Mutating a nanobody against a Tir chaperone family protein

The starting design is a 114-residue nanobody that sits across the strands and acidic loops of its target, a bacterial Tir chaperone family protein. All structures and binding changes here are computed predictions, not observations.

Target sequence: MVNDYLRRFASASELDVSPLDEDGYAEVSRGSAKVGVNVLEEHGVLLLLSRIMDVPKEEREGFYRRLLELNFLVTSDAAFAIDRDRDAVYLRAHRRLSGLDYEEFEDLLGKVAEVADEWDDRLAELFPRD

Starting nanobody: QVQLVESGGGLVQAGGSLRLSCAASGSIFSSYLAGWYRQAPGKQRELVAAIFLSGKITYADSVKGRFTLSRDNAKNTVYLQMNSLKPEDTAVYYCNVLKFRPYWGQGTQVTVSS

Here is the predicted structure of the unmutated complex.
Amino acid sequence: MVNDYLRRFASASELDVSPLDEDGYAEVSRGSAKVGVNVLEEHGVLLLLSRIMDVPKEEREGFYRRLLELNFLVTSDAAFAIDRDRDAVYLRAHRRLSGLDYEEFEDLLGKVAEVADEWDDRLAELFPRD
Amino acid sequence: QVQLVESGGGLVQAGGSLRLSCAASGSIFSSYLAGWYRQAPGKQRELVAAIFLSGKITYADSVKGRFTLSRDNAKNTVYLQMNSLKPEDTAVYYCNVLKFRPYWGQGTQVTVSS
């Protein structure tokens, strides 16, 4: 199912899309963004993750507020989130596999790729790390 | 990069117990899930037990009540306590962590003799 959706997505888009590997993992590239696609069949979950940037050393409160504002306005069914272990920002989405059709898959994956590509550079410009 | 090393496998008689350990070289504290899969020769890899970031634990029906999954965040280690072992539990057991992508250990053999 998802492997067929990925093939259709690759054909319909101009994006670089890898096939699912034996672990249910694939990558989609849009500009500077890479979106990891995780298909967890035993758990019935589709998980999308794209690394955005490291949390900056300064103006952290303003940075966190900006991420929350973007989550309200820009990310649709995805969200910016912080990985505690690496102190880094990811754009994250997940869905149940049950009932997932191609249009929903295309919309979610396309949105995550678009937002990640647009905001990885823009956030770094607004909040320089050094 | 996450590297996973399993230990604690071996040969045991039916009815016996083993404790598997999975030590991670990178932090797995905030992983989406961590757990154990197993694969017997000629069979598909199957889920044994998984713990989610939320703290929810799921077990395969075949192991419920006999196996207990736990996590020690201070040691960055996941454990599988296997009690009342049966010959059908014989398999290679793999530690699995999903953080940004799936990571797997190399596996540890568990053999249960009758």
């Amino acid at each position: 199912m998802v492997n067929d959706y990925l093939r259709r997505f690759a054909s319909a888009s101009e994006l670089d899309v890898s096939p699912l590997d034996e672990d249910g993992y694939a990558e989609v590239s849009r500009g500077s963004a890479k979106v990891g696609v995780n298909v967890l069949e035993e758990h019935g979950v589709l998980l999308l993750l794209s690394r955005i940037m490291d949390v900056p050393k300064e103006e952290r409160e303003g940075f966190y507020r900006r991420l929350l504002e973007l989550n309200f306005l820009v990310t649709s069914d995805a969200a910016f989130a912080i990985d505690r272990d690496r102190d880094a920002v990811y754009l994250r989405a997940h869905r149940r596999l049950s009932g997932l059709d191609y249009e929903e898959f295309e919309d979610l994956l396309g949105k995550v790729a678009e937002v990640a590509d647009e905001w990885d550079d823009r956030l770094a410009e607004l909040f320089p790390r050094d | 990069q996450v590297q996973l090393v399993e230990s604690g496998g071996g040969l045991v008689q039916a009815g016996g117990s083993l404790r598997l350990s999975c030590a991670a070289s990178g932090s797995i504290f905030s992983s989406y899930l961590a757990g154990w899969y197993r694969q017997a020769p000629g069979k598909q890899r199957e889920l044994v037990a998984a713990i989610f970031l939320s703290g929810k634990i799921t077990y395969a029906d075949s192991v419920k009540g006999r196996f207990t999954l736990s996590r020690d965040n201070a040691k960055n280690t996941v454990y599988l306590q296997m009690n009342s072992l049966k010959p059908e539990d014989t398999a290679v057991y793999y530690c699995n962590v999903l953080k940004f992508r799936p990571y797997w250990g190399q596996g540890t053999q568990v053999t249960v003799s009758s």

Numbering is sequential along each chain, with no antibody scheme. The nanobody's CDR1 meets the target's D83–R86 loop, and CDR2 rests on target H43. CDR3 spans from that loop across target L40 to D23, while the framework reaches target D23, E42 and H43. Each mutant is made from the working design, the best so far, and mutations always refer to the nanobody.

Nanobody S27 hydrogen-bonds to target D85, and L98 lies against target N38 and L40. Does the S27N/L98M mutant retain less affinity than the working design?

No, its predicted affinity is about the same, and neither mutation is kept. Both new residues keep the old partners, and nanobody R101 gains a salt bridge to target D21. Preserving each position's polar or nonpolar character probably limits the effect.

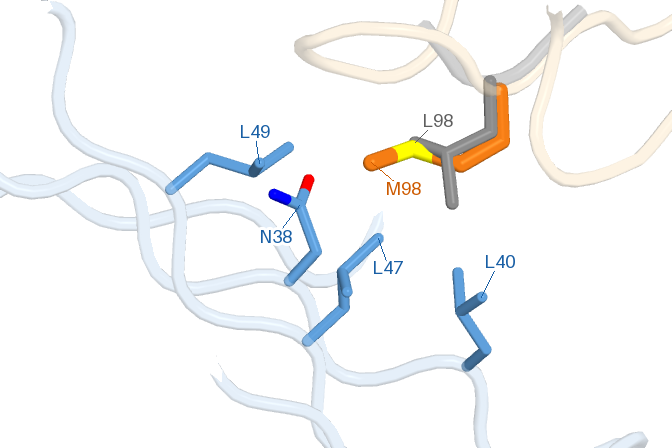
L98M, with the old side chain gray, the new one orange, and target N38, L40, L47 and L49 blue. Here and below, any dashes link polar atoms that lie close in one sampled model; only those that persist from model to model count as bonds in the text.

Nanobody A50 grazes target H43, and R101 rests on target Y25. Does A50S/R101L compromise binding?

Yes, predicted binding is far worse, and the pair is dropped. No reliable bound arrangement emerges. Removing a positive charge near target D21 and D23 is a plausible cause, but A50S may contribute.

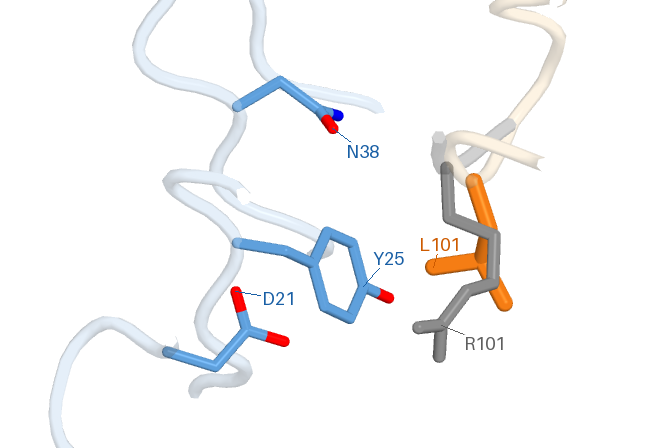
R101L laid onto the earlier design's pose, beside target D21, Y25 and N38.

Target D83 and D85 both take hydrogen bonds from nanobody S30 and salt bridges from nanobody K99. Is S30H/K99E worth synthesizing for tighter binding?

No, it is expected to bind far worse and is set aside. The nanobody cannot be placed with confidence. Glutamate would face two aspartates, probably turning attraction into repulsion, and histidine may crowd the same loop.

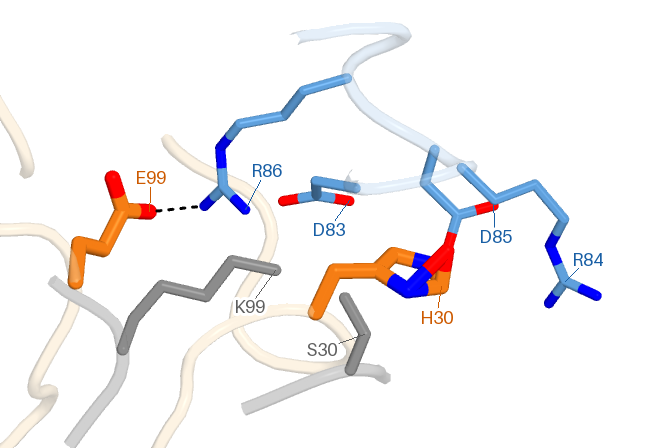
S30H and K99E beside target D83, R84, D85 and R86.

Nanobody S27 touches target D85, while F100 nestles among target D83, R86 and Y90. Is S27Y/F100A a better binder, a worse one or equivalent?

It is a far worse binder in the prediction, so the working design stands. Its placement is uncertain. Alanine likely leaves a gap where the ring sat, though the bulky tyrosine could also interfere.

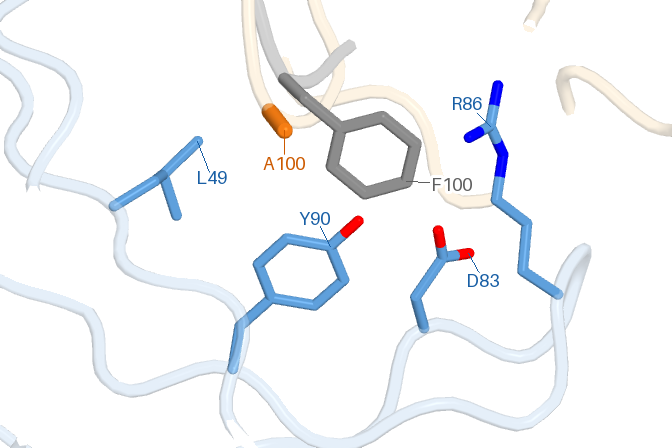
F100A among target L49, D83, R86 and Y90.

Nanobody L98 contacts target N38 and L40, and P102 lies against target D23 and Y25. How does L98I/P102R compare with the working design in affinity?

It is predicted to outperform it and becomes the working design. I98 keeps only target L40. R102 forms a salt bridge with target E42 and hydrogen-bonds to the backbone of target D23, while nanobody R101 gains salt bridges to target D21 and D23. Added positive charge probably suits this acidic patch, although neither mutation is tested alone.

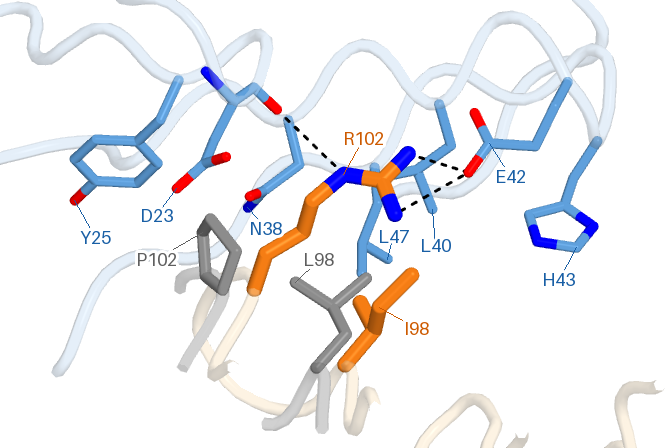
P102R and L98I with target residues including D23, Y25, L40 and E42.

Nanobody F29 leans on target R84, and R102 engages target D23 and E42. Does F29L/R102D retain less affinity than the working design?

Yes, it is predicted to retain far less and is discarded. There is no dependable structure to inspect, but aspartate would presumably repel the acids that arginine engages. The share due to F29L is unknown.

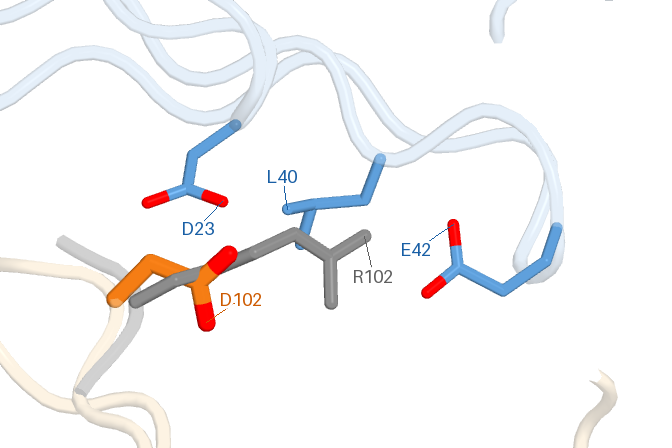
R102D laid onto the earlier design's pose, near target D23, L40 and E42.

Nanobody I98 touches target L40. F100 contacts target D83, R86 and Y90, and its backbone hydrogen-bonds to target N38. Does I98M/F100P compromise binding?

Yes, modelled binding weakens, and neither mutation stays. M98 reaches target N38, L40 and L47, but P100 keeps only target Y90, and nanobody R101 and R102 lose bonds to target D23. Proline is the likelier culprit: it is smaller and lacks a backbone NH, whereas M98 is tolerated in an earlier mutant.

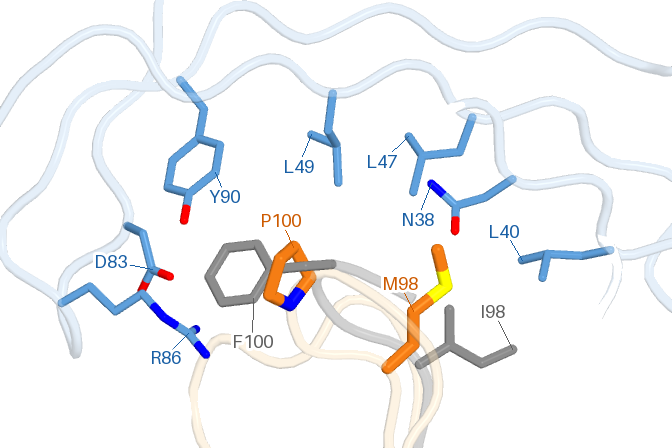
F100P and I98M with target residues including N38, L40, R86 and Y90.

Nanobody F52 rests on target H43, and R102 links target D23 and E42. Is F52H/R102Y worth making for tighter binding?

No, computed binding is far weaker, and the working design is unchanged. No convincing complex results. Tyrosine cannot replace arginine's salt bridge, which may explain the loss, though F52H is not cleared.

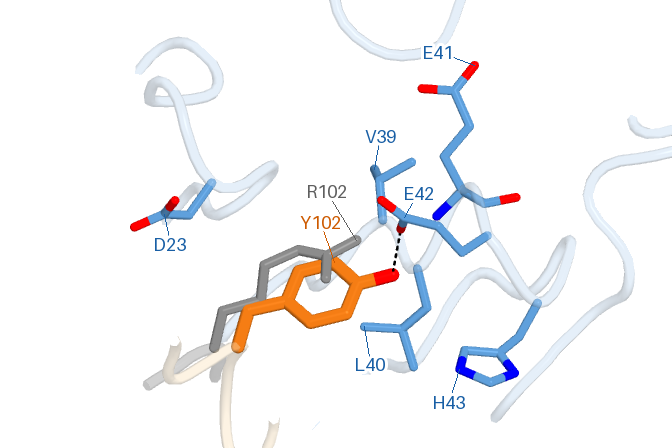
R102Y near target residues including D23, L40, E42 and H43.

Nanobody F100 sits against target D83, R86 and Y90, and R102 against target D23 and E42. Is F100A/R102D better, worse or equivalent?

It is predicted to be far worse and is rejected. Its binding geometry is unresolved. Both mutations appear in earlier losing pairs, and lost packing probably compounds charge repulsion here.

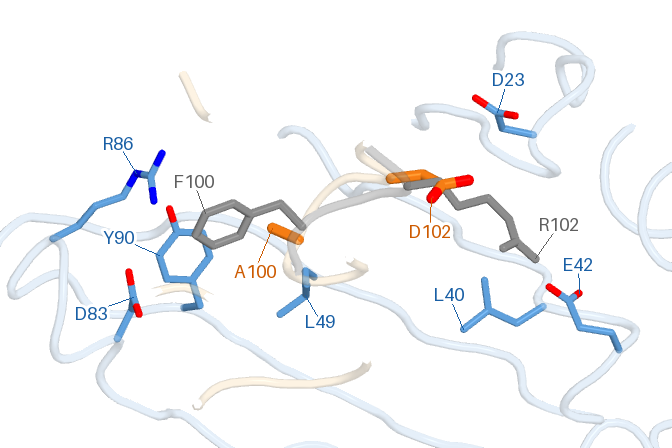
F100A and R102D laid onto the earlier design's pose, with target residues including D23, E42, R86 and Y90.

Nanobody F52 contacts target H43, while L53 has no lasting partner. How does the affinity of F52K/L53Y compare with the working design's?

Its predicted affinity is higher, and both mutations are carried forward. Neither new residue touches the target consistently, so the contacts do not explain the gain.

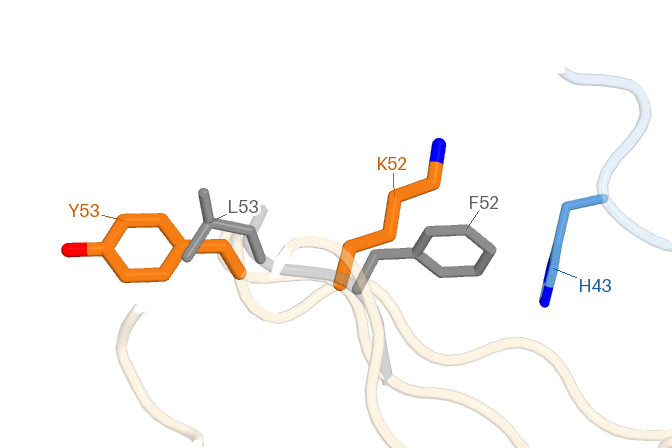
F52K and L53Y shown with target H43.

Nanobody F100 still contacts target N38, D83, R86 and Y90. Does F100M retain less affinity?

No, computed affinity is about the same, and the working design keeps F100. Methionine preserves the backbone bond to target N38 and the packing against D83 and Y90, losing R86. This suggests that a sizeable nonpolar side chain suffices without a ring.

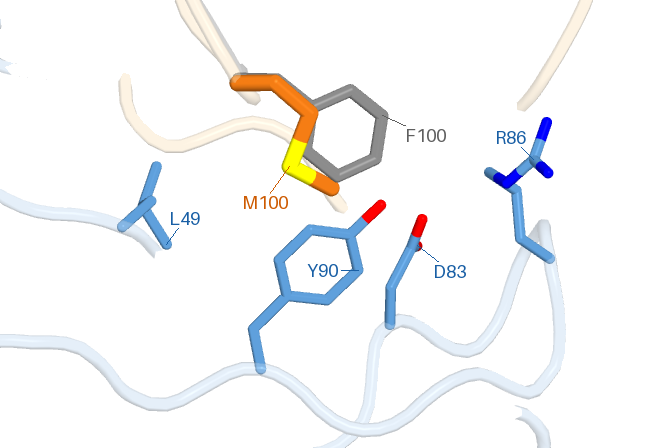
F100M among target L49, D83, R86 and Y90.

Nanobody F29 lies against target R84. Does F29K compromise binding?

No, it strengthens predicted binding and joins the working design. K29 rests against target D85, and both it and nanobody S30 make backbone hydrogen bonds to that residue. Nanobody S27 now meets target R86 and Y53 hydrogen-bonds to target R84, although Y32 leaves target L40. Lysine seems to help CDR1 settle against the acidic loop without forming a salt bridge itself.

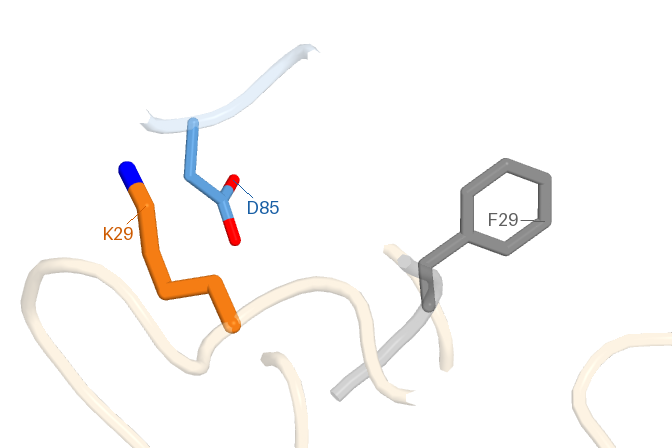
F29K beside target D85, with the old binder laid onto the new pose.

Nanobody S27 now sits against target R86. Is S27K worth synthesizing for tighter binding?

No, it is expected to bind worse, so serine stays. K27 only brushes target D85, and nanobody S30 loses its packing against target R84. A long, positive side chain may fit poorly beside target R86.

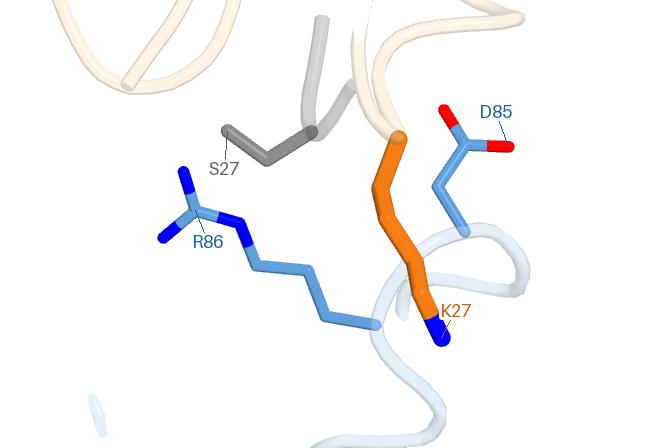
S27K beside target D85 and R86.

Nanobody Y53 hydrogen-bonds to target R84, and the F100 ring contacts target D83, R86 and Y90. Is Y53D/F100N better, worse or equivalent?

It is modelled as a far worse binder and is not kept. D53 has no stable partner. N100 retains the backbone bond to target N38 and hydrogen-bonds to target R86, but the ring's packing disappears. A polar contact probably cannot replace that packing, though losing Y53 may matter too.

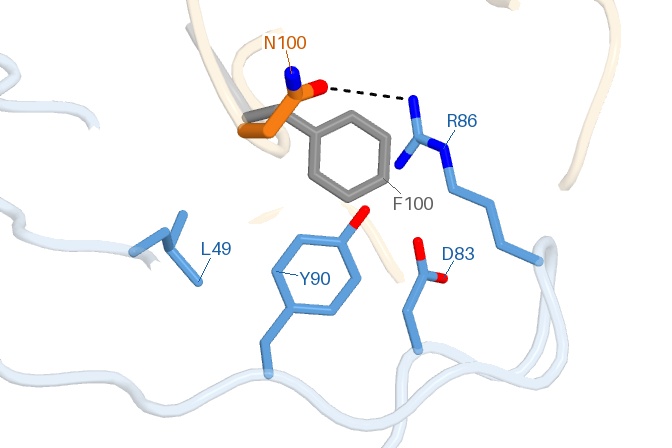
F100N among target L49, D83, R86 and Y90.

Nanobody G26 skims target D85, which K29 holds through packing and a backbone hydrogen bond. How does G26I/K29D compare with the working design in affinity?

It falls far short in the prediction and is dropped. I26 still only skims target D85, and D29 scarcely reaches target R84. Despite some new contacts elsewhere, nanobody S27 loses target R86, and S30 loses target R84 and its backbone bond to target D85. Repulsion between D29 and target D85 plausibly shifts CDR1, as might the loss of flexible glycine.

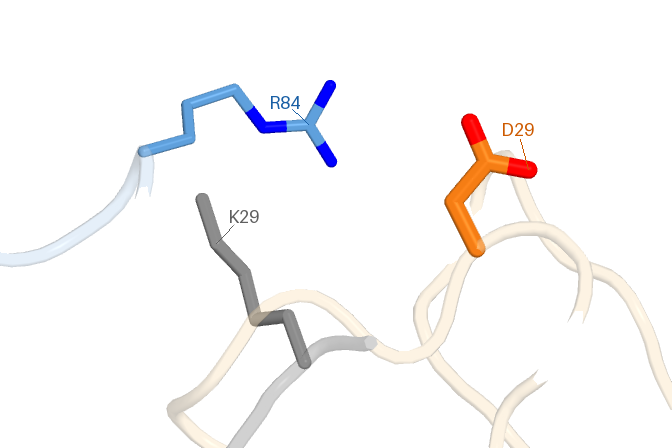
K29D near target R84, with the old binder laid onto the new pose.

The best design overall carries F29K, F52K, L53Y, L98I and P102R. It is predicted to bind far better than the start, with a confidently modelled interface.

Final nanobody: QVQLVESGGGLVQAGGSLRLSCAASGSIKSSYLAGWYRQAPGKQRELVAAIKYSGKITYADSVKGRFTLSRDNAKNTVYLQMNSLKPEDTAVYYCNVIKFRRYWGQGTQVTVSS

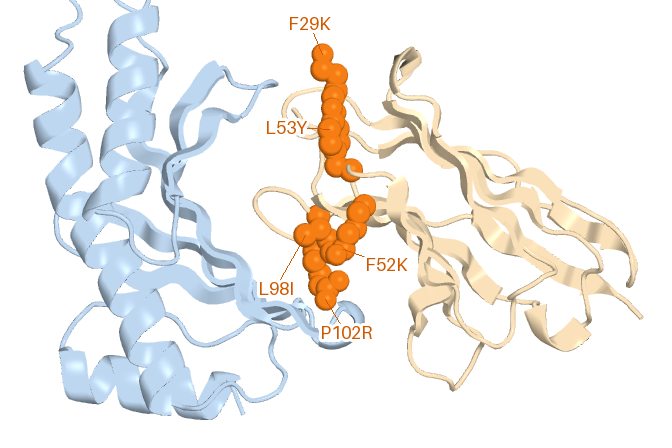
The final complex, with the target pale blue, the nanobody pale orange and side chains that differ from the start as orange spheres.

The predictions favor a binder that meets this target's acids with positive side chains around a nonpolar center. In CDR3, K99 pairs with target D83 and D85, R101 with target D21 and D23, and R102 with target E42. Position 98 suits a hydrophobic residue against target L40, and position 100 suits phenylalanine or methionine against target Y90.

In CDR1, they favor lysine at 29 with small polar residues at 27 and 30. In CDR2, K52 and Y53 are favored as a pair, with Y53 reaching target R84. Framework Y37 adds hydrogen bonds to target E42 and H43, and W104 to target D23.

The predictions argue against acids at nanobody positions 29, 99 and 102, against removing either CDR3 arginine, and against alanine, proline or asparagine at 100, though all these warnings rest on paired mutations. Positive charge also needs the proper site: lysine alone improves predicted binding at 29 but weakens it at 27.